Nonpolar and charged groups lie side by side at this site on a helix-turn-helix transcriptional regulator from Burkholderiales. A binder must cover leucine, valine and isoleucine on a largely helical surface while accommodating the arginines and acidic residues among them. Every structure and effect described here comes from a prediction model's assessment of the interface, not from measurement.

Target sequence: MRNEVLSDAELGLEGFIRQRKLLGDRIFPASAATLWRHVKEGKFPAPVKLSIGITAWRVADVVAWQRARLESAGAK

Starting nanobody: EVQLVESGGGLVQPGRSLTLSCAASGFTISSFPMGWYRQAPGKQRELVAAIGNLYNIYADSVKGRFTISRDNAKNSIYLQMNSLRPEDTALYYCAAIQLSYNGDNVYWGQGTQVTVSS

Modelled complex:
Amino acid sequence: MRNEVLSDAELGLEGFIRQRKLLGDRIFPASAATLWRHVKEGKFPAPVKLSIGITAWRVADVVAWQRARLESAGAK
Amino acid sequence: EVQLVESGGGLVQPGRSLTLSCAASGFTISSFPMGWYRQAPGKQRELVAAIGNLYNIYADSVKGRFTISRDNAKNSIYLQMNSLRPEDTALYYCAAIQLSYNGDNVYWGQGTQVTVSS
Repeated sequence: MRNEVLSDAELGLEGFIRQRKLLGDRIFPASAATLWRHVKEGKFPAPVKLSIGITAWRVADVVAWQRARLESAGAK
Repeated sequence: EVQLVESGGGLVQPGRSLTLSCAASGFTISSFPMGWYRQAPGKQRELVAAIGNLYNIYADSVKGRFTISRDNAKNSIYLQMNSLRPEDTALYYCAAIQLSYNGDNVYWGQGTQVTVSS
């Protein structure tokens, strides 16, 4: 806890995922239209612009979204 | 038709280790996020560890002590539990999580009891 705070890099959470990987690897298991609707509704993390014409999601945000769903599964 | 069967639980002293196993049938485990959950008396079932296609996820209370792994050839997942503490005492469940945009379905095993006591 005190001396064991780990950065995103130390946890392997650095990096970005583009839409093609999110959908193609079924990390988000639905259509592109559903993905963007969930972003707009706040149900999936918002992306960031890496440069003009390049939009991606922080790995850390996607992992946090997955964790929340997995934690919620325990109540079912 | 989906079945998950846990094994490897038992009574152990604090500081010892156990390995839990979960054999799946009726589906291929590489197609689903898989996880270990636990429920102690009077508490809600909580995530312990999960293995998927992006990263393995661990509860803060078990990081550095527990390791989840997958053997696709045996259609099984495992939980290596080291440095066990009395607080780890619980019924441990294997789960397969079918993610969907309309809601998630969870398939549970029967559970295997782990008791950590002097």

Numbering runs sequentially along each chain and follows no antibody scheme. Initially, the binder's CDR2 lies against target Ile27, Val63 and Arg67, its CDR3 reaches target Ala30, Thr34 and Arg69, and its framework covers target Leu70 and Glu71. Each mutant is built on, and compared with, the best so far, called the working design.

## Ser100→Leu

Here Ser100→Leu is examined. Predicted binding is essentially unaffected, and serine stays. This CDR3 position hydrogen-bonds to target Arg69 through its backbone, which either residue can supply.

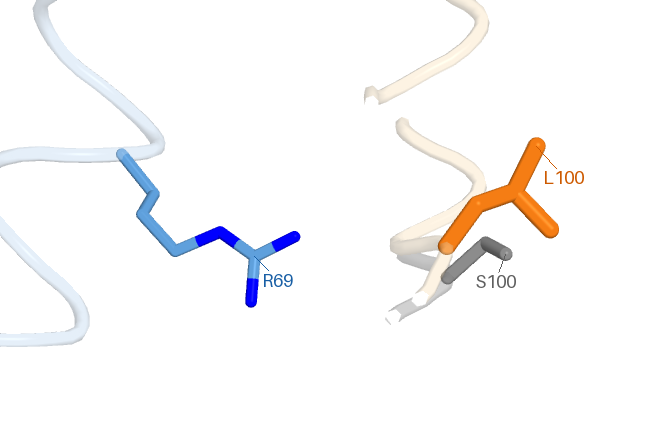
Ser100→Leu beside target Arg69, with the old side chain gray, the new one orange and the target blue. These views use one predicted model apiece and draw its polar contacts as dashes; only those that persist from model to model count as bonds in the text.

## Gly52→Ser

With Gly52→Ser, the binder is predicted to bind more readily, and this becomes the working design. Glycine makes no steady contact from this CDR2 position, whereas serine hydrogen-bonds to target Gln66. The added polar contact plausibly helps, although binder Arg45 and Asn53 lose bonds to the target backbone.

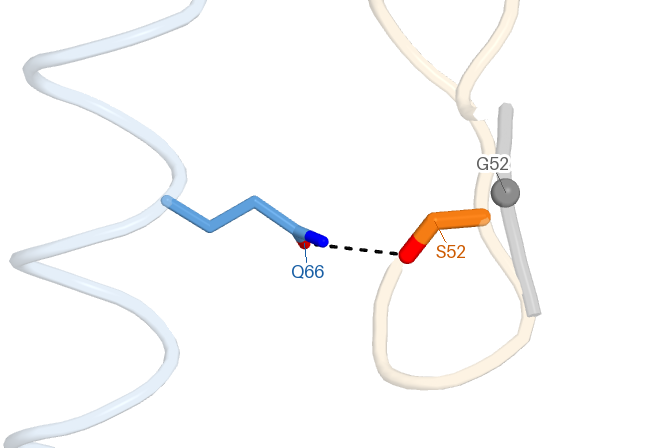
Gly52→Ser beside target Gln66.

## Ala50→Ile

For Ala50→Ile, modelled binding deteriorates relative to the working design. Alanine in CDR2 only grazes target Leu70. Isoleucine packs against it, but binder Leu47 loses that same partner and binder Leu54 leaves target Val62 and Val63, so the bulk may displace existing packing.

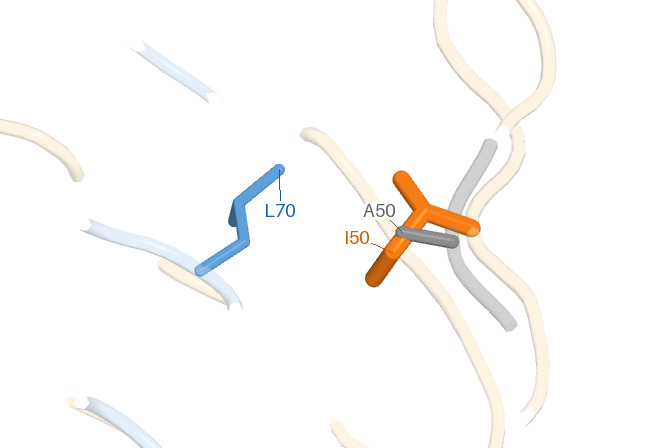
Ala50→Ile beside target Leu70.

## Tyr58→Phe and Asp104→Lys

This mutant pairs Tyr58→Phe with Asp104→Lys. Predicted binding is greatly diminished. Position 58 in CDR2 keeps its backbone bond to target Arg67, while position 104 in CDR3 trades its salt bridge with target Arg69 for contacts with target Ser72 and Ala73. Reversing the charge beside an arginine is the likelier cause, though it is not isolated.

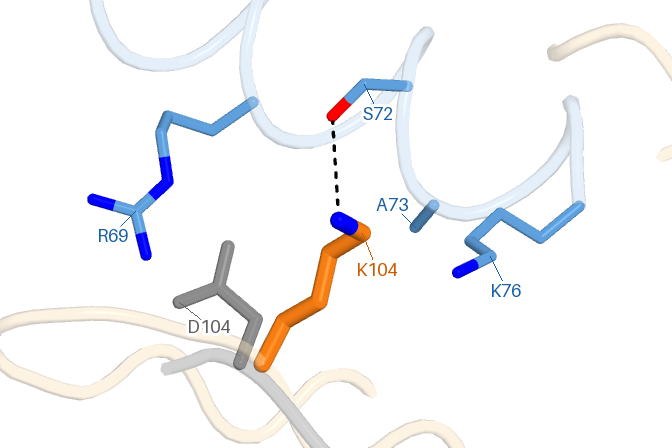
Asp104→Lys with target Arg69, Ser72, Ala73 and Lys76.

## Ile97→Val and Tyr101→His

Carrying Ile97→Val and Tyr101→His, the binder is expected to bind more readily, and both CDR3 replacements are kept. The smaller valine retains target Leu70 and adds target Ala73, while histidine rests on target Ala30 and Thr34, as tyrosine does. Their contributions cannot be separated.

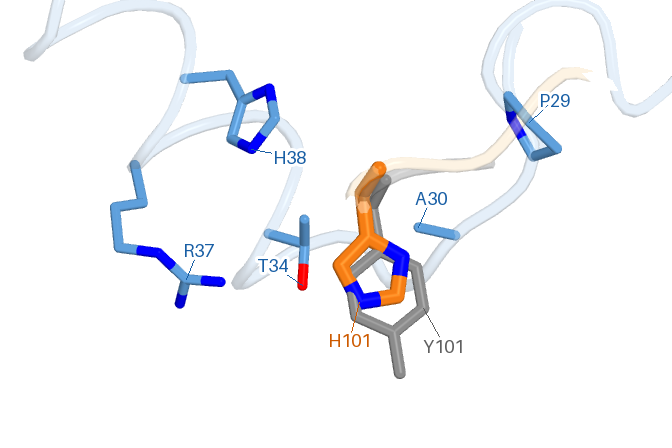
Tyr101→His with target Pro29, Ala30, Thr34 and His38.

## Ile57→Trp

With Ile57→Trp, computed binding falls below that of the working design. The large ring in CDR2 keeps target Arg67 and reaches target Val5, but the pose shifts and binder Tyr55 loses target Leu11 and Leu13. Tryptophan may be too bulky for the original arrangement.

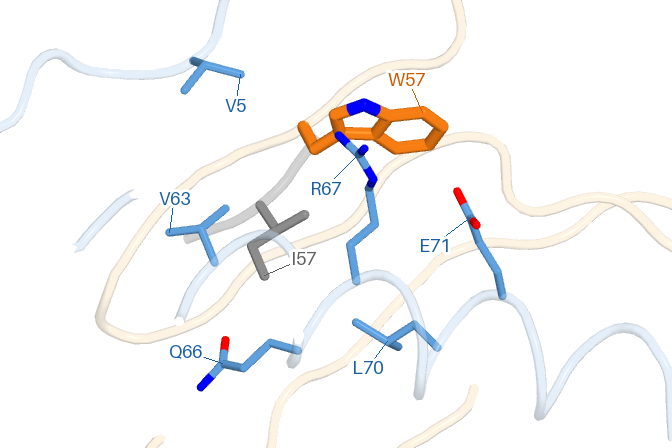
Ile57→Trp with target Val5, Val63 and Arg67.

## Asn53→Arg and Ser100→Leu

Here Asn53→Arg is examined with Ser100→Leu. Predicted binding is diminished. Arginine in CDR2 lies against target Asp25, which asparagine only brushes, but forms no salt bridge. Position 100 keeps its backbone bond to target Arg69, and the earlier neutrality of leucine there casts suspicion on the new arginine.

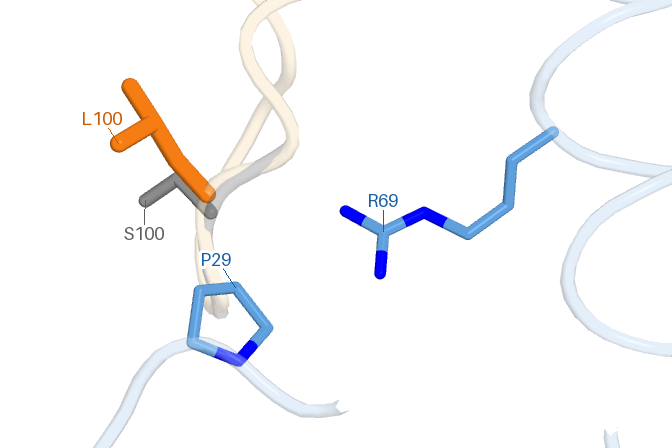
Ser100→Leu with target Pro29 and Arg69.

## Asn53→Arg

Given Asn53→Arg alone, the binder is predicted to bind less readily. Like asparagine, arginine scarcely meets target Asp25, and binder Tyr55 loses its contacts with target Leu11 and Leu13. Placing opposite charges near each other does not ensure that they pair.

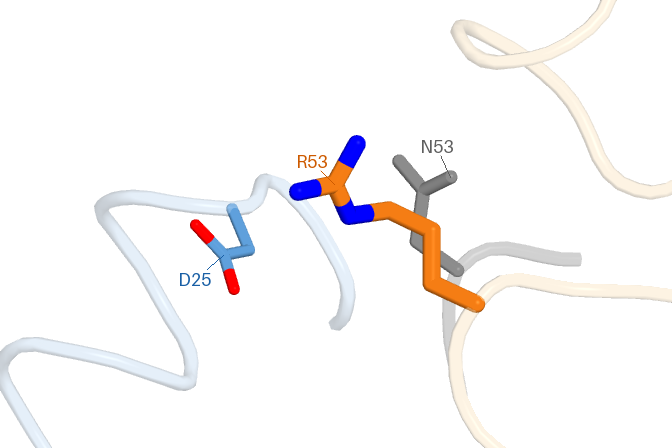
Asn53→Arg beside target Asp25.

## Ser52→Gly and His101→Tyr

For the reversions Ser52→Gly and His101→Tyr, modelled binding deteriorates. Glycine gives up the hydrogen bond to target Gln66, while either ring at 101 covers target Ala30 and Thr34. This fits a useful role for binder Ser52, without excluding one for histidine.

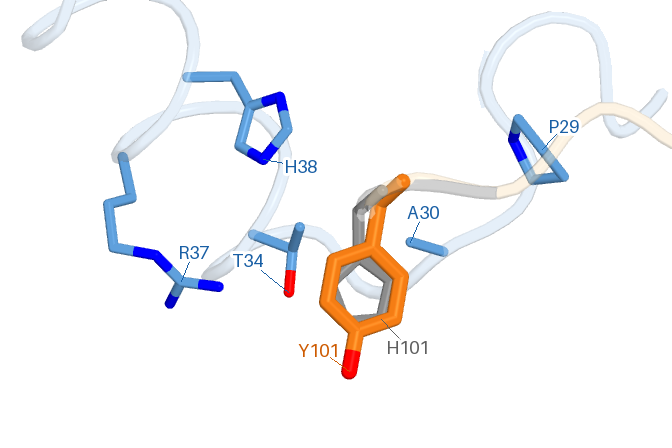
His101→Tyr with target Pro29, Ala30, Thr34 and His38.

## Positions 50, 52, 54 and 99

This mutant combines Ala50→Val, Ser52→His, Leu54→Ile and Leu99→Phe. Predicted binding is sharply diminished. Valine meets target Leu70, and phenylalanine exchanges target Trp65 for Gln66 and Leu70. However, histidine loses the bond to target Gln66, and isoleucine leaves target Val62 and Val63. These CDR2 losses may outweigh the new packing, but no single replacement can be blamed.

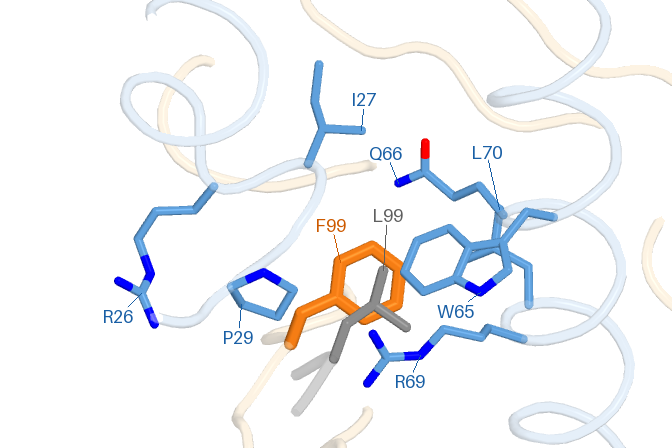
Leu99→Phe with target Pro29, Trp65, Gln66, Arg69 and Leu70.

## Asn105→Thr

With Asn105→Thr, the binder is expected to bind much as before, and asparagine stays. Neither side chain makes a lasting target contact from this CDR3 position.

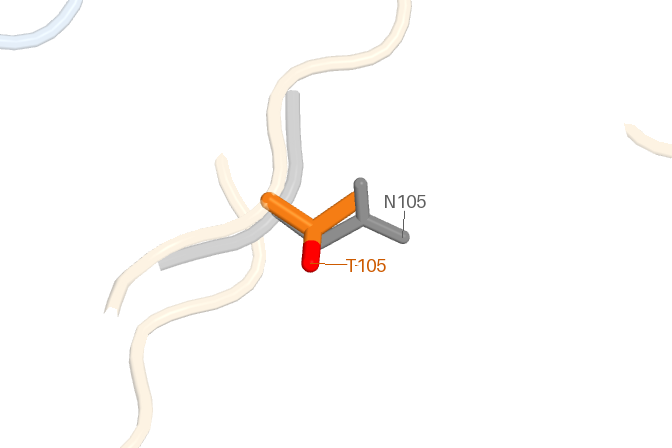
Asn105→Thr, with no target residue near enough to draw.

## Leu54→Ile and Ser100→Leu

For Leu54→Ile with Ser100→Leu, computed binding deteriorates. The backbone bond from position 100 to target Arg69 survives. Isoleucine at 54 keeps target Ile27 but again loses target Val62 and Val63, suggesting that leucine, which branches farther from the backbone, better spans this nonpolar patch.

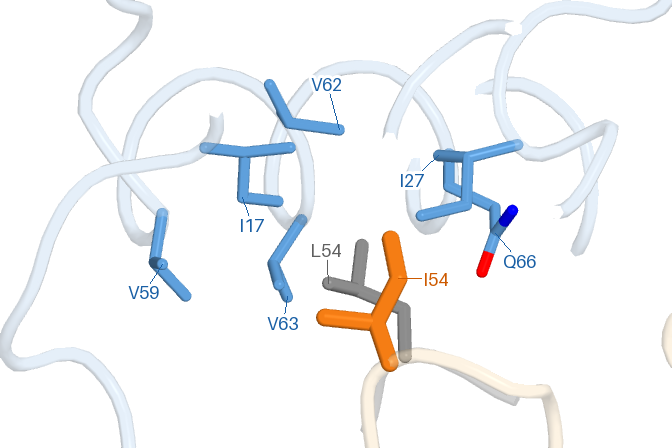
Leu54→Ile with target Ile17, Ile27, Val62 and Val63.

## Positions 54, 57, 101 and 104

Here Leu54→Phe, Ile57→Glu, His101→Gln and Asp104→Ile are examined together. Predicted binding is greatly diminished. The replacements alter two nonpolar CDR2 residues and the ring on target Ala30 and Thr34, and remove the charge that pairs with target Arg69. No reliable pose emerges, so new contacts cannot explain the result.

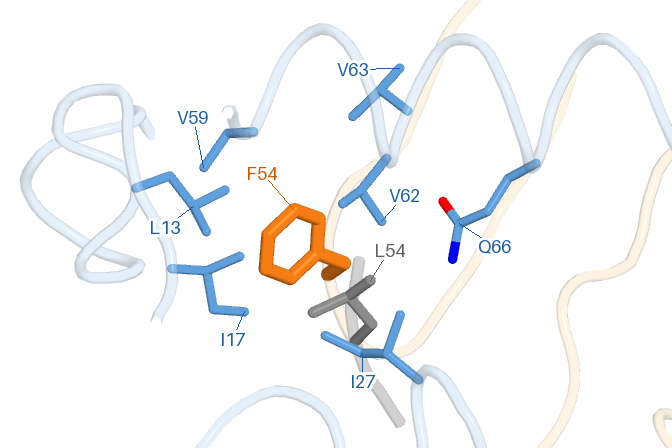
Leu54→Phe with target Ile17, Ile27, Val62 and Val63.

## Positions 31, 33, 55 and 101

Bearing Ser31→Thr, Pro33→Ile, Tyr55→Ala and His101→Pro, the binder is predicted to bind more readily, and all four enter the working design. In CDR1, position 31 still has no steady contact and position 33 remains on target Leu70. Alanine at 55 keeps target Val63 but gives up target Leu11 and Leu13. Proline at 101 adds target Phe28 and Pro29 to Ala30 and Thr34. Its compact ring may suit that loop, although the gain belongs to the set.

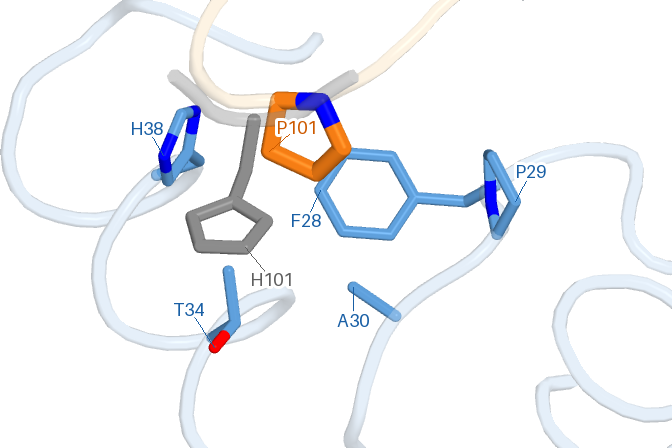
His101→Pro with target Phe28, Pro29, Ala30 and Thr34.

## Asp104→Asn

After Asp104→Asn, modelled binding persists about unchanged, and aspartate stays. The salt bridge gives way to hydrogen bonds with the side chain and backbone of target Arg69, which also gains a bond from the backbone of binder Gly103. Neutral polar contacts can apparently stand in for the charge.

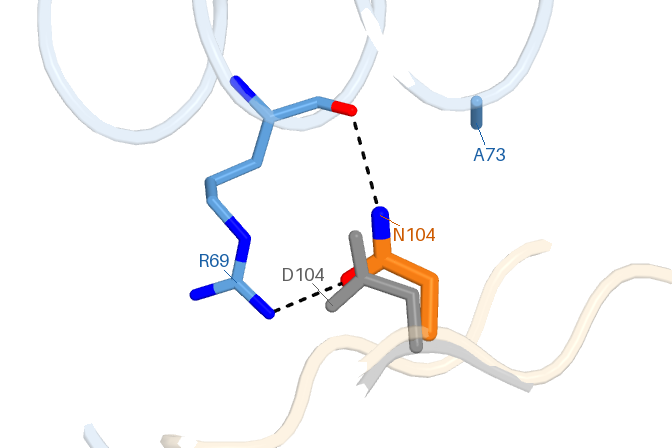
Asp104→Asn with target Arg69 and Ala73.

## Positions 50, 55, 58 and 104

This mutant brings together Ala50→Leu, Ala55→Leu, Tyr58→Gln and Asp104→Glu. Predicted binding is greatly diminished. The leucines add packing on target Leu70 and Gln66, and glutamate bridges target Arg69 and Lys76. Yet position 58 loses its bond to target Arg67, binder Ser52 loses target Gln66, and binder Leu47 again leaves target Leu70. Crowding around CDR2 is a plausible cause, though no replacement is isolated.

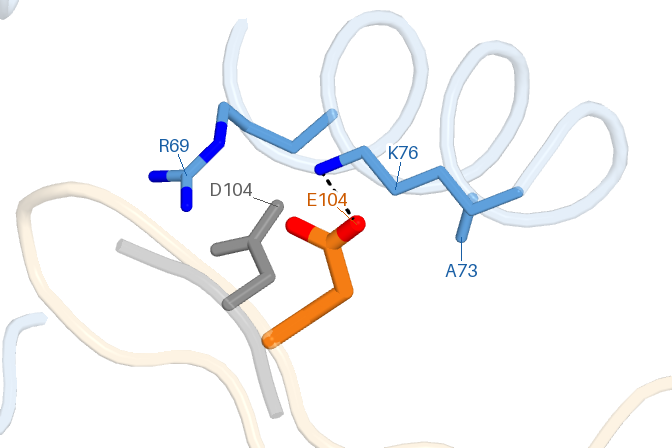
Asp104→Glu with target Arg69, Ala73 and Lys76.

## Leu99→Ile

With Leu99→Ile, the binder is expected to bind about as before, so leucine remains. Both isomers lie against target Trp65, Gln66 and Arg69, suggesting that branching matters little at this CDR3 position.

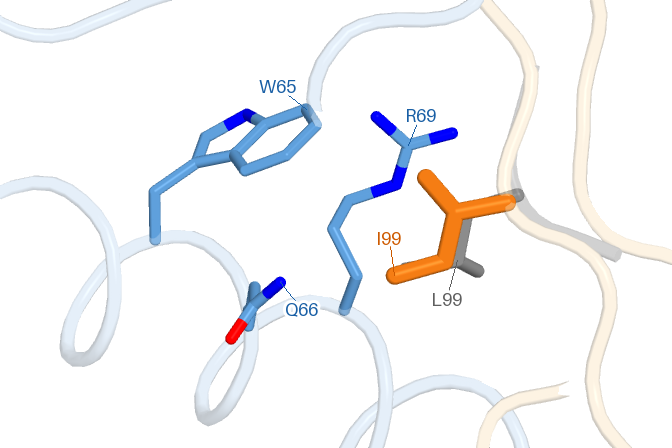
Leu99→Ile with target Trp65, Gln66 and Arg69.

## Ile57→Arg and Gly103→Tyr

For Ile57→Arg with Gly103→Tyr, computed binding deteriorates. Arginine keeps target Val63, leaves target Arg67 and bonds to target Gln66, which binder Ser52 releases. Tyrosine, like glycine, only skims target Arg69. Charge repulsion or competition for the glutamine could be responsible, as could losing a flexible glycine from CDR3.

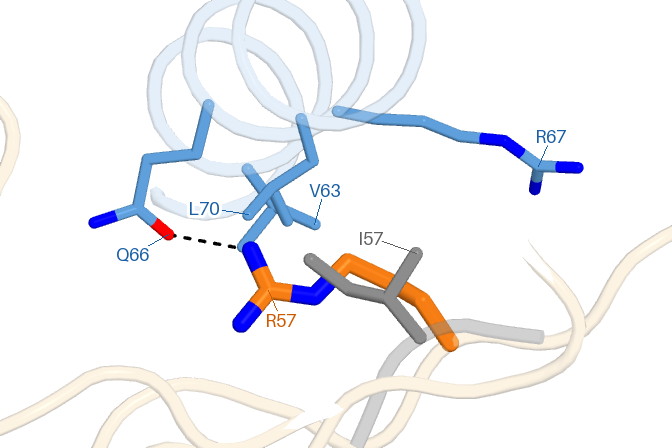
Ile57→Arg with target Val63, Gln66, Arg67 and Leu70.

## Ser52→Tyr

Here Ser52→Tyr is examined. Predicted binding is essentially unaffected, and serine is retained. Tyrosine gives up target Gln66 but bonds to the backbone of target Asp25 and leans on target Ile27, which seems to compensate.

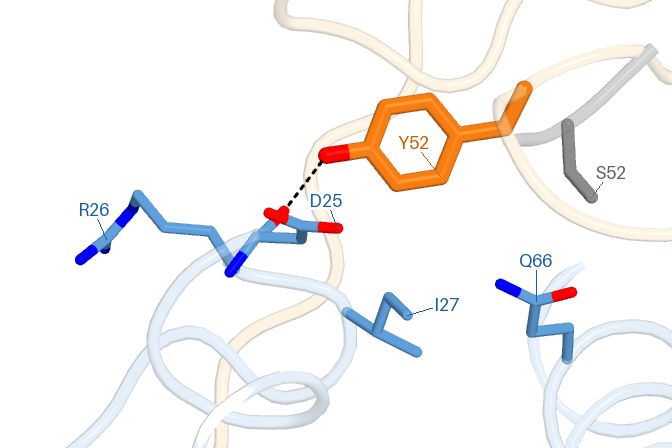
Ser52→Tyr with target Asp25, Arg26, Ile27 and Gln66.

## What this target wants

The best design carries Ser31→Thr, Pro33→Ile, Gly52→Ser, Tyr55→Ala, Ile97→Val and Tyr101→Pro. Its predicted binding is far better than that of the start, with moderate confidence in the modelled interface.

Final sequence: EVQLVESGGGLVQPGRSLTLSCAASGFTISTFIMGWYRQAPGKQRELVAAISNLANIYADSVKGRFTISRDNAKNSIYLQMNSLRPEDTALYYCAAVQLSPNGDNVYWGQGTQVTVSS

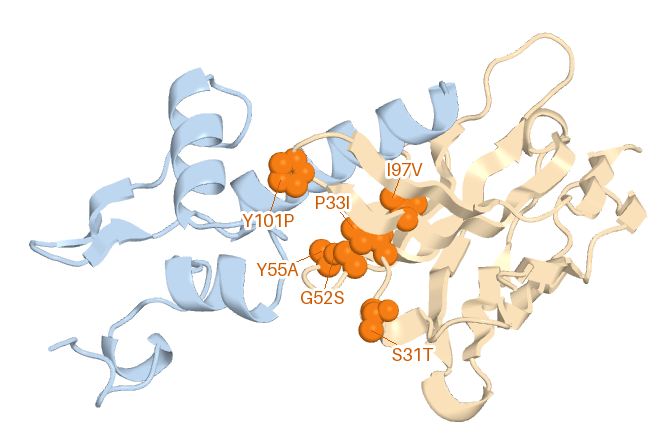
The final complex, with the target pale blue, the binder pale orange and side chains that differ from the start as orange spheres.

The predictions favor modestly sized nonpolar side chains over much of this site. Binder Ile33, Leu47 and Val97 join the Tyr37 ring around target Leu70. Binder Leu54 spans target Ile17, Ile27, Val62 and Val63, while binder Ala55 and Ile57 also cover that last valine. In CDR3, leucine or isoleucine serves at 99, and proline at 101 covers the target loop, although its benefit is seen only alongside other replacements.

The favored polar contacts are a hydrogen-bonding side chain at binder position 52, either serine or tyrosine, and aspartate or asparagine at 104 facing target Arg69. Binder positions 58 and 100 hold target Arg67 and Arg69 through their backbones.

The predictions disfavor added bulk at binder position 50, tryptophan at 57 and arginine at 53. Combined replacements also argue, less directly, against isoleucine at 54, a charge at 57 and lysine at 104. Across these models, a larger side chain that gains a contact often costs its neighbors theirs, so the favored replacements tend to be compact.